# Nanobody substitutions against an EfeO-type cupredoxin-like protein

The starting design was a 124-residue nanobody whose CDR2 and CDR3 rested on a loop-rich face of the target, an EfeO-type cupredoxin-like domain-containing protein from a Chitinophagaceae bacterium.

Starting design: QVQLQESGGGLVQAGGSLKLSCTASGLTSSLKMMGWFRQIARKKREFVASIYTVNDKTNYLDSVKGRFIISRDDAKNTLYLQMNSLKPEDTAVYYCAASSEIKVPYKVEGYDYWGQGTQVTVSS

Target: MITRFSASKGILCTLLTALTFFTACEKSNPSNPAQGGQLPTRYVTIRDTAIIPSVLTIAVGNSITFLNQSASVKSVVSDDSTTILTGPIAPGASFFYKKDTTGTFGYRCLEDPLLRGTIIINP

Computed backbone of the complex, before any changes:
């Protein structure tokens, strides 16, 4: 639903044109799934104590964005040391990943090996 | 195992350029990452740049981004550091480093092999 502000729409558009963007959406995020044929990216979020989601399944040809929402630098490396190799990702930064391969790939953060996850890439 | 030898250091005026080389010998096919560190007198070695051998992805100290370029020539087993727009603050002994494992590239503990260093002096 448009926020309670849809009720204030009768007011002055000059003032609140940007408002219709912000207030409504700050809560309900992302998940709305225009699941078309090609998603531009799926997210793996690195936090200080967790990686979310810890298991991500995608189809081959899709991309993944590693987003570092932790307080320190994180580098992501797959267990095979070649399939995923991001280099250092600064706090607040992200790393775009796309590879045309299939399989199940465990990975970890080099800086904190207890931060780990799995990416499954299906044919 | 692996031996590293730096060359190309010297004296250069501020704003100038210098290219360092590091020749690797021994079991060089096992190397998975290489890098450059520098040591300013009486300070700890500071990360400058690194490169992964599997995909040539590079990483840089923020203060050298856009001025320094790490590269390698696999056929010659040589790592390079092109240093442009040099500043007096870049004066240091520069060390080549390498590892047969993928570890944290910006920490000295990530590297198993080290050269003897080459002096770079940037005068004002």
């Amino acid at each position: 639903m448009i926020t309670r502000f849809s009720a204030s729409k009768g007011i002055l558009c000059t003032l609140l044109t940007a408002l219709t963007f912000f207030t409504a959406c700050e809560k309900s995020n992302p998940s709305n799934p225009a699941q078309g044929g090609q998603l531009p990216t799926r997210y793996v979020t690195i936090r200080d104590t967790a990686i979310i989601p810890s298991v991500l399944t995608i189809a081959v040809g899709n991309s993944i964005t590693f987003l570092n929402q932790s307080a320190s630098v994180k580098s992501v490396v797959s267990d095979d040391s070649t399939t995923i190799l991001t280099g250092p990702i600064a706090p607040g930064a992200s790393f775009f990943y796309k590879k045309d391969t299939t399989g199940t790939f465990g990975y970890r953060c080099l800086e904190d090996p207890l931060l780990r996850g799995t990416i499954i890439i299906n044919p | 195992q692996v031996q590293l030898q730096e060359s190309g250091g010297g004296l250069v005026q501020a704003g100038g350029s210098l290219k360092l080389s590091c020749t690797a010998s021994g079991l060089t096919s096992s190397l998975k990452m290489m890098g450059w560190f520098r040591q300013i007198a009486r300070k700890k070695r500071e990360f400058v740049a690194s490169i992964y051998t599997v995909n040539d992805k590079t990483n840089y100290l923020d203060s050298v981004k856009g001025r320094f370029i790490i590269s390698r020539d696999d056929a010659k087993n040589t790592l390079y550091l092109q240093m442009n727009s040099l500043k007096p603050e870049d004066t240091a002994v520069y060390y080549c480093a390498a590892s047969s494992e993928i570890k944290v590239p910006y920490k000295v503990e990530g590297y198993d092999y080290w050269g003897q260093g080459t002096q770079v002096t940037v005068s004002s």

In CDR2, Y52, V54, K57 and N59 lay along the target between T82 and F95. In CDR3, I102, V104, P105 and Y106 covered an overlapping patch that extended to target L110 and E111. Numbering is sequential along each chain and follows no antibody scheme.

All structures and changes in binding were computed from predictions of each variant's interface, not measured. Each trial was built on and compared with the best design so far, called the reference.

## Trial 1: Y52V+K57Y+Y106K

Binder Y52 had rested on target L85 and G87, K57 on F95, and Y106 on V73, P88 and E111. With all three replaced, predicted affinity was far lower. The variant could not be placed reliably. Losing two interface rings was a plausible cause, though this trial did not separate the substitutions.

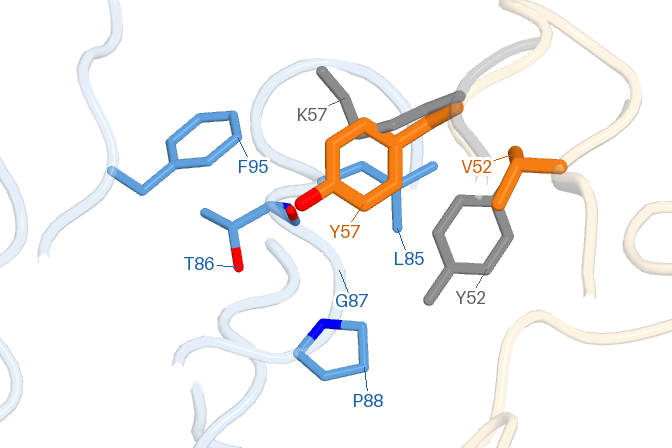
K57Y and Y52V laid onto the reference pose near target L85, G87 and F95, with old side chains gray, new ones orange and target residues blue. The close-ups each come from a single predicted structure, whose polar contacts are dashed; the text goes by what most predictions agree on, which may be fewer bonds.

## Trial 2: Y106H

Histidine replaced the binder tyrosine that lay against target V73 and P88 and hydrogen-bonded to E111. The modelled interaction got much weaker, and no dependable pose emerged. The smaller, more polar ring probably could not both cover that patch and reach the glutamate.

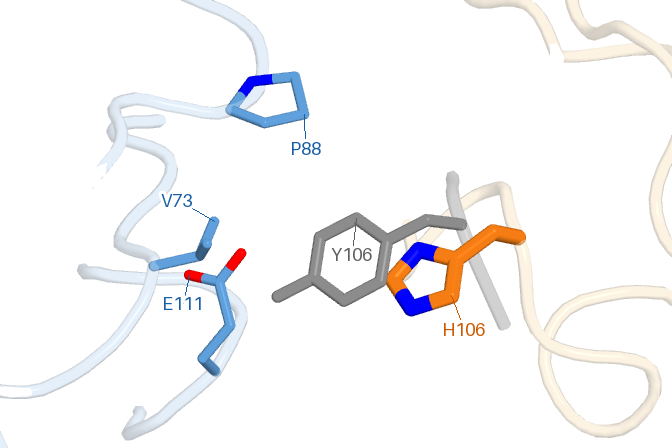
Y106H beside target V73, P88 and E111.

## Trial 3: V54S+K103R+Y106G

Binder V54 had sat against target T82, K103 had grazed L110, and Y106 had covered V73, P88 and E111. The combination was predicted to diminish binding.

S54 only brushed target S81, T82 and L85, R103 still grazed L110, and G106 made no lasting contact. Binder V104 lost target E111, P105 lost P88, and K57 traded F95 for G87. Removing the ring may have loosened its CDR3 neighbors, but the contacts did not explain why the loss was milder than with Y106H.

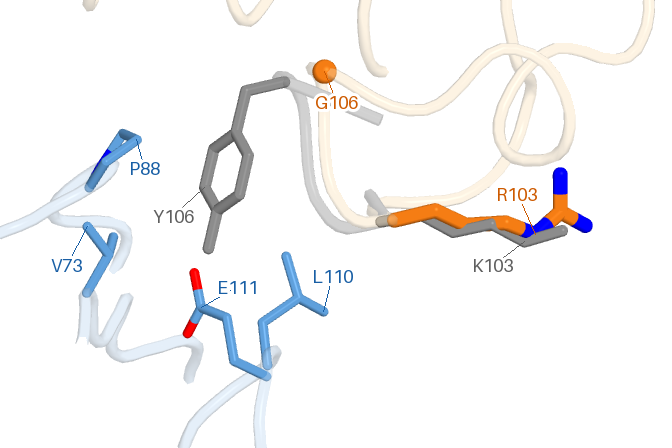
Y106G and K103R with target V73, P88, L110 and E111.

## Trial 4: I102F

Binder I102, nestled among target V77, L85 and L110, became phenylalanine. Predicted affinity fell sharply, and the binder's placement became uncertain. This hydrophobic site seemed to depend on shape, and a broad, flat ring may not have fitted.

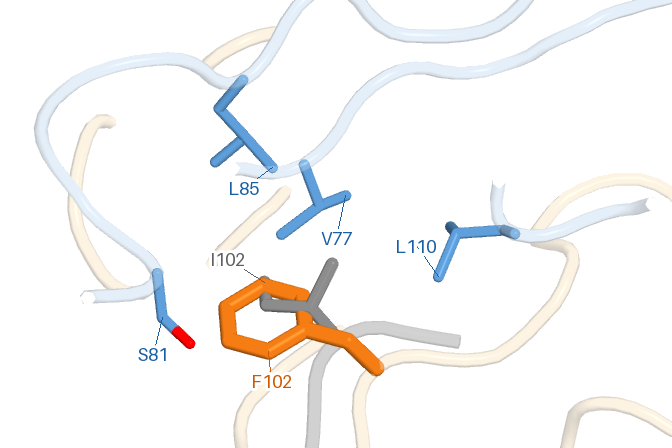
I102F among target V77, S81, L85 and L110.

## Trial 5: K103R

Arginine replaced binder K103, which had only skimmed target L110. The modelled interaction was essentially unchanged. The new side chain kept the positive charge and the same marginal contact, so the swap probably altered little that the target encountered. It was not carried forward.

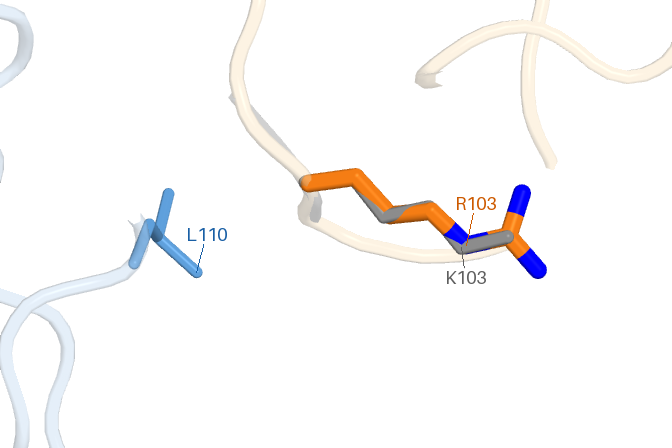
K103R near target L110, with the old binder laid onto the new pose.

## Trial 6: Y52R+I102L+Y106G

Binder Y52 had contacted target L85 and G87; I102 had met V77, L85 and L110; and Y106 had met V73, P88 and E111. Together the substitutions were predicted to diminish binding greatly. No reliable complex was obtained, perhaps because nonpolar packing was disturbed in both loops at once.

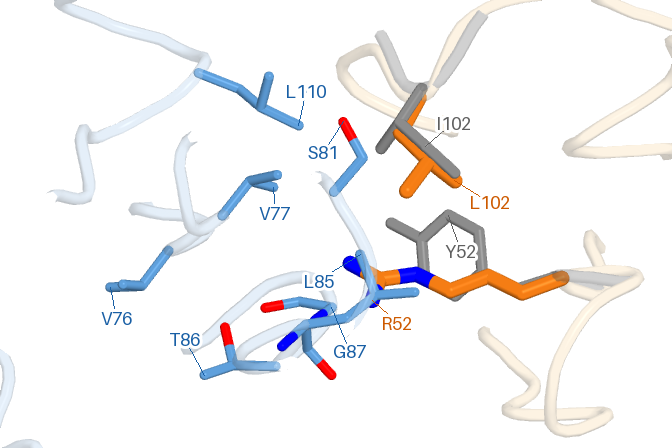
I102L and Y52R laid onto the reference pose, with target V77, L85, G87 and L110.

## Trial 7: Y52L+V54W+K57G

All three substitutions fell in CDR2, where Y52 had touched target L85 and G87, V54 had touched T82, and K57 had touched F95. A far weaker modelled interaction resulted, with no well-defined pose. The lost ring, the bulky tryptophan or the flexible glycine could each have contributed.

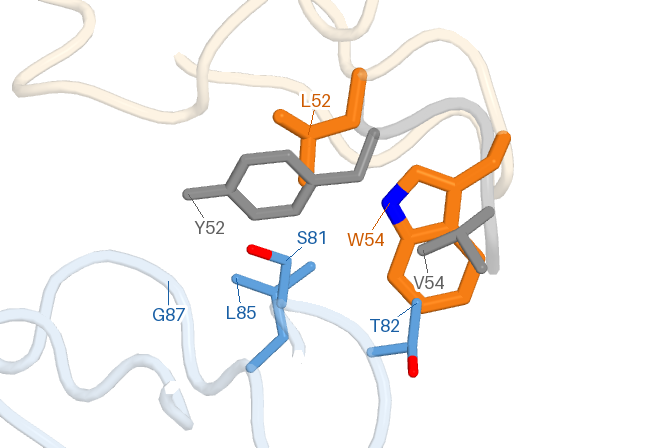
V54W and Y52L beside target S81, T82, L85 and G87.

## Trial 8: Y106K

Binder Y106, the partner of target V73, P88 and E111, became lysine with no other change. Predicted affinity was much lower, and the variant had no trustworthy placement. Lysine can pair with glutamate, but that possibility apparently did not make up for the ring's packing.

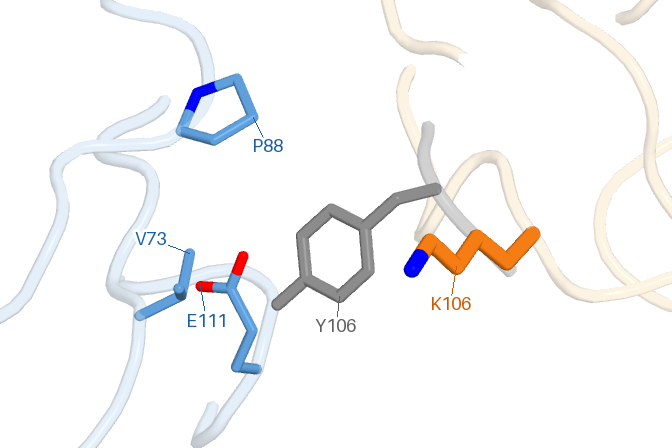
Y106K with target V73, P88 and E111.

## Trial 9: V104I

Binder V104, which leaned on target L110 and E111, was lengthened by one carbon. The modelled interaction got stronger, and this variant became the reference.

I104 kept both partners, although binder K57 eased away from target F95. Isoleucine retains valine's beta branch, so it may have filled more space against L110 while preserving the loop's shape.

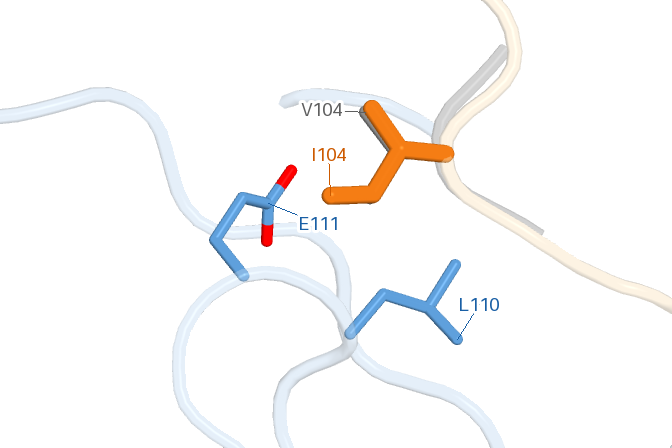
V104I against target L110 and E111.

## Trial 10: Y52N+N55K+I104V

In the new reference, binder Y52 lay on target L85, N55 grazed the same leucine, and I104 contacted L110 and E111. Changing all three lowered predicted affinity steeply and left the pose unresolved. Besides undoing trial 9, the variant put polar and charged groups near L85, which probably suited that nonpolar side chain poorly.

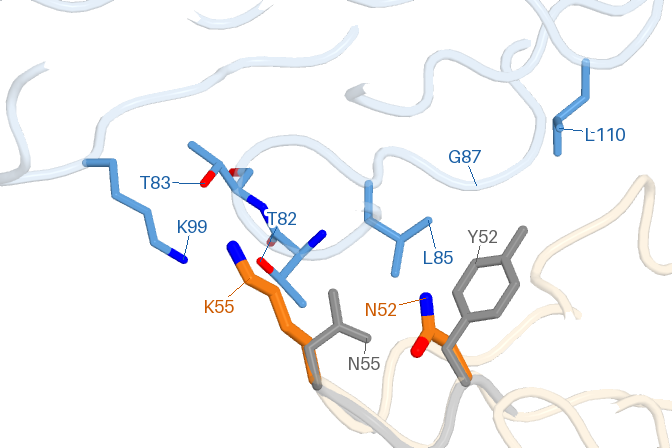
Y52N and N55K laid onto the reference pose, near target T82, T83, L85 and G87.

## Trial 11: K57D

This substitution reversed the charge of binder K57, then in faint contact with target T86 and F95. It was predicted to diminish binding. The binder shifted, and D57 only brushed target L85. Such light contacts offered no clear explanation.

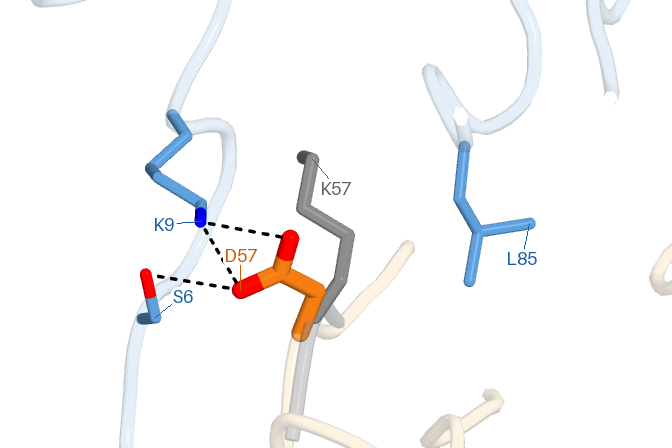
K57D with target S6, K9 and L85, the old binder laid onto the new pose.

## Trial 12: Y52F

Binder Y52, resting on target L85, lost its hydroxyl. Predicted affinity was higher, so Y52F joined V104I in the reference.

F52 lay across target L85 and G87. Binder N55 gained a hydrogen bond to the L85 backbone, and K57 returned to target F95. The less polar ring may have let CDR2 settle more closely.

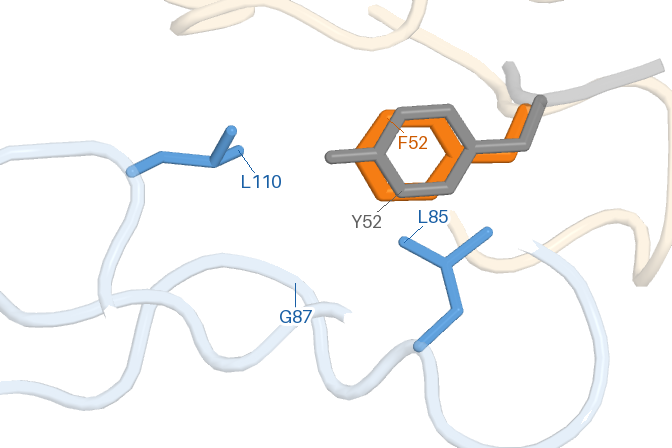
Y52F beside target L85, G87 and L110.

## Trial 13: K32T+N59H+Y106V

Binder K32, in CDR1, had skimmed target S81, N59 had rested on P88, and Y106 had spanned V73, P88 and E111. The modelled interaction became far weaker, and no credible pose was found. Earlier single substitutions made the loss of Y106 the likeliest cause, though it was not isolated here.

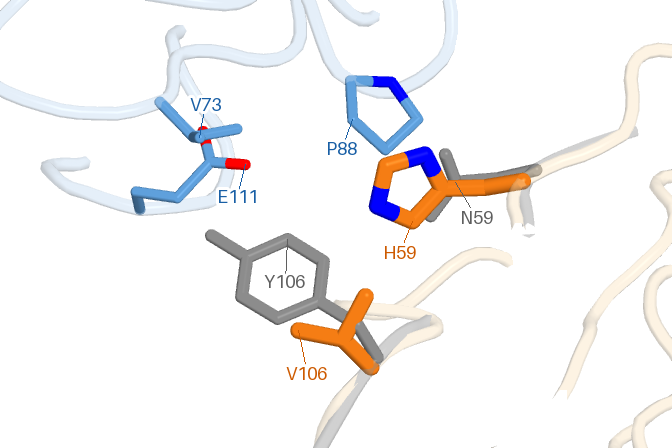
Y106V and N59H near target V73, P88 and E111.

## Trial 14: Y106R

Arginine took the place of binder Y106, which still covered target V73 and P88 and hydrogen-bonded to E111. Predicted affinity dropped heavily, and the binder could not be positioned with confidence. As with lysine, positive charge appeared to be a poor substitute for a ring tipped with a hydroxyl.

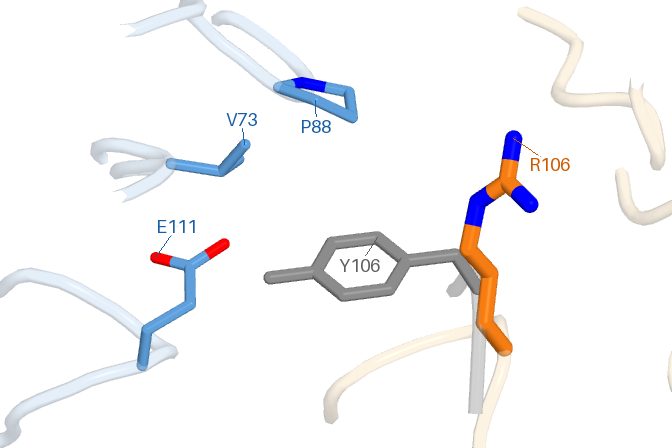
Y106R alongside target V73, P88 and E111.

## Trial 15: F52S

Binder F52, lying over target L85 and G87, was cut down to serine. This was predicted to diminish binding severely. S52 scarcely reached L85, while binder K57 lost target F95 and I102 lost L110. The ring thus seemed to help seat both loops.

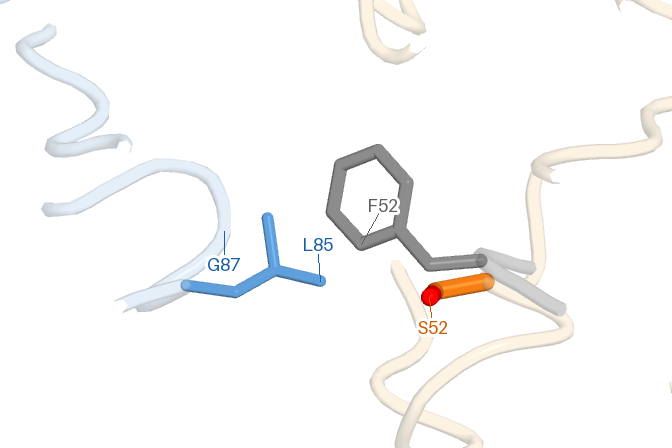
F52S with target L85 and G87.

## Trial 16: K32R+K57D+P105V

Binder K32 had grazed target S81, K57 had lain against F95, and P105 against P88. The combination was predicted to boost binding, and all three substitutions entered the reference.

In a shifted pose, R32 hydrogen-bonded to the backbone of target S81, V105 kept the P88 contact, and D57 had no consistent partner. Binder I102 gained target V77 but lost L110, V54 left T82, and N55 lost its bond to L85. K57D alone had lowered predicted affinity in an earlier reference, so the new hydrogen bond or the removal of proline's constraint may have helped, but neither was tested separately.

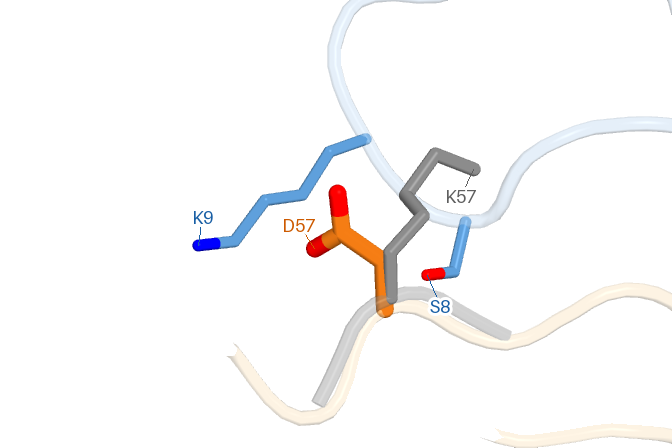
K57D near target S8 and K9, with the old binder laid onto the new pose.

## Trial 17: I102L

Binder I102, now against target V77 and L85, was exchanged for its isomer leucine. The modelled interaction got much weaker. The pose moved, and L102 met target S81 and L85 but no longer V77. Together with I102F, this suggested that the site depended on isoleucine's branching as well as its hydrophobicity.

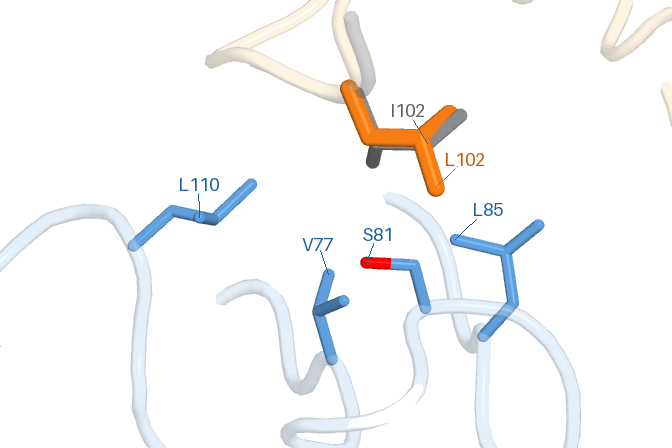
I102L among target V77, S81, L85 and L110.

## The final design

The best design came from trial 16 and carried K32R+Y52F+K57D+V104I+P105V. Its predicted affinity was far higher than the starting design's, and its interface was modelled with confidence.

Final design: QVQLQESGGGLVQAGGSLKLSCTASGLTSSLRMMGWFRQIARKKREFVASIFTVNDDTNYLDSVKGRFIISRDDAKNTLYLQMNSLKPEDTAVYYCAASSEIKIVYKVEGYDYWGQGTQVTVSS

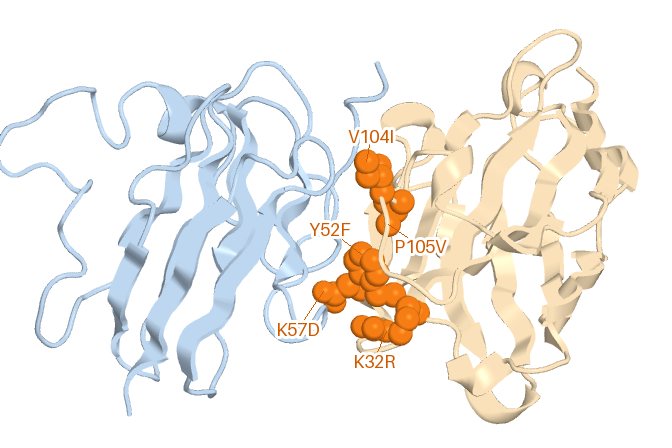
The whole final complex, with the target pale blue, the binder pale orange and side chains that differ from the start as orange spheres.

## What this target wants from a binder

The predictions favored closely fitted, mostly nonpolar side chains at four binder positions. At 52, phenylalanine over target L85 and G87 did better than tyrosine. At 102, isoleucine suited target V77 and L85. At 104, isoleucine improved on valine against target L110 and E111. At 106, tyrosine covered target F5, V73 and P88 and hydrogen-bonded to E111.

Binder R32, D57 and V105 were favored only as a set, and position 103 accepted lysine or arginine. In the final model, binder N59 also rested on target P88, and four binder residues held the target's N-terminal segment: F47 lay on F5, T58 and K65 hydrogen-bonded to S8 and S6 respectively, and D62 formed a salt bridge with R4. Those four were never varied.

The predictions argued against serine at 52, leucine or phenylalanine at 102, and histidine, lysine or arginine at 106, despite the nearby glutamate. Aspartate at 57 was also disfavored when introduced alone. The single substitutions that raised predicted affinity were small refinements of existing contacts: one carbon added, or one hydroxyl removed.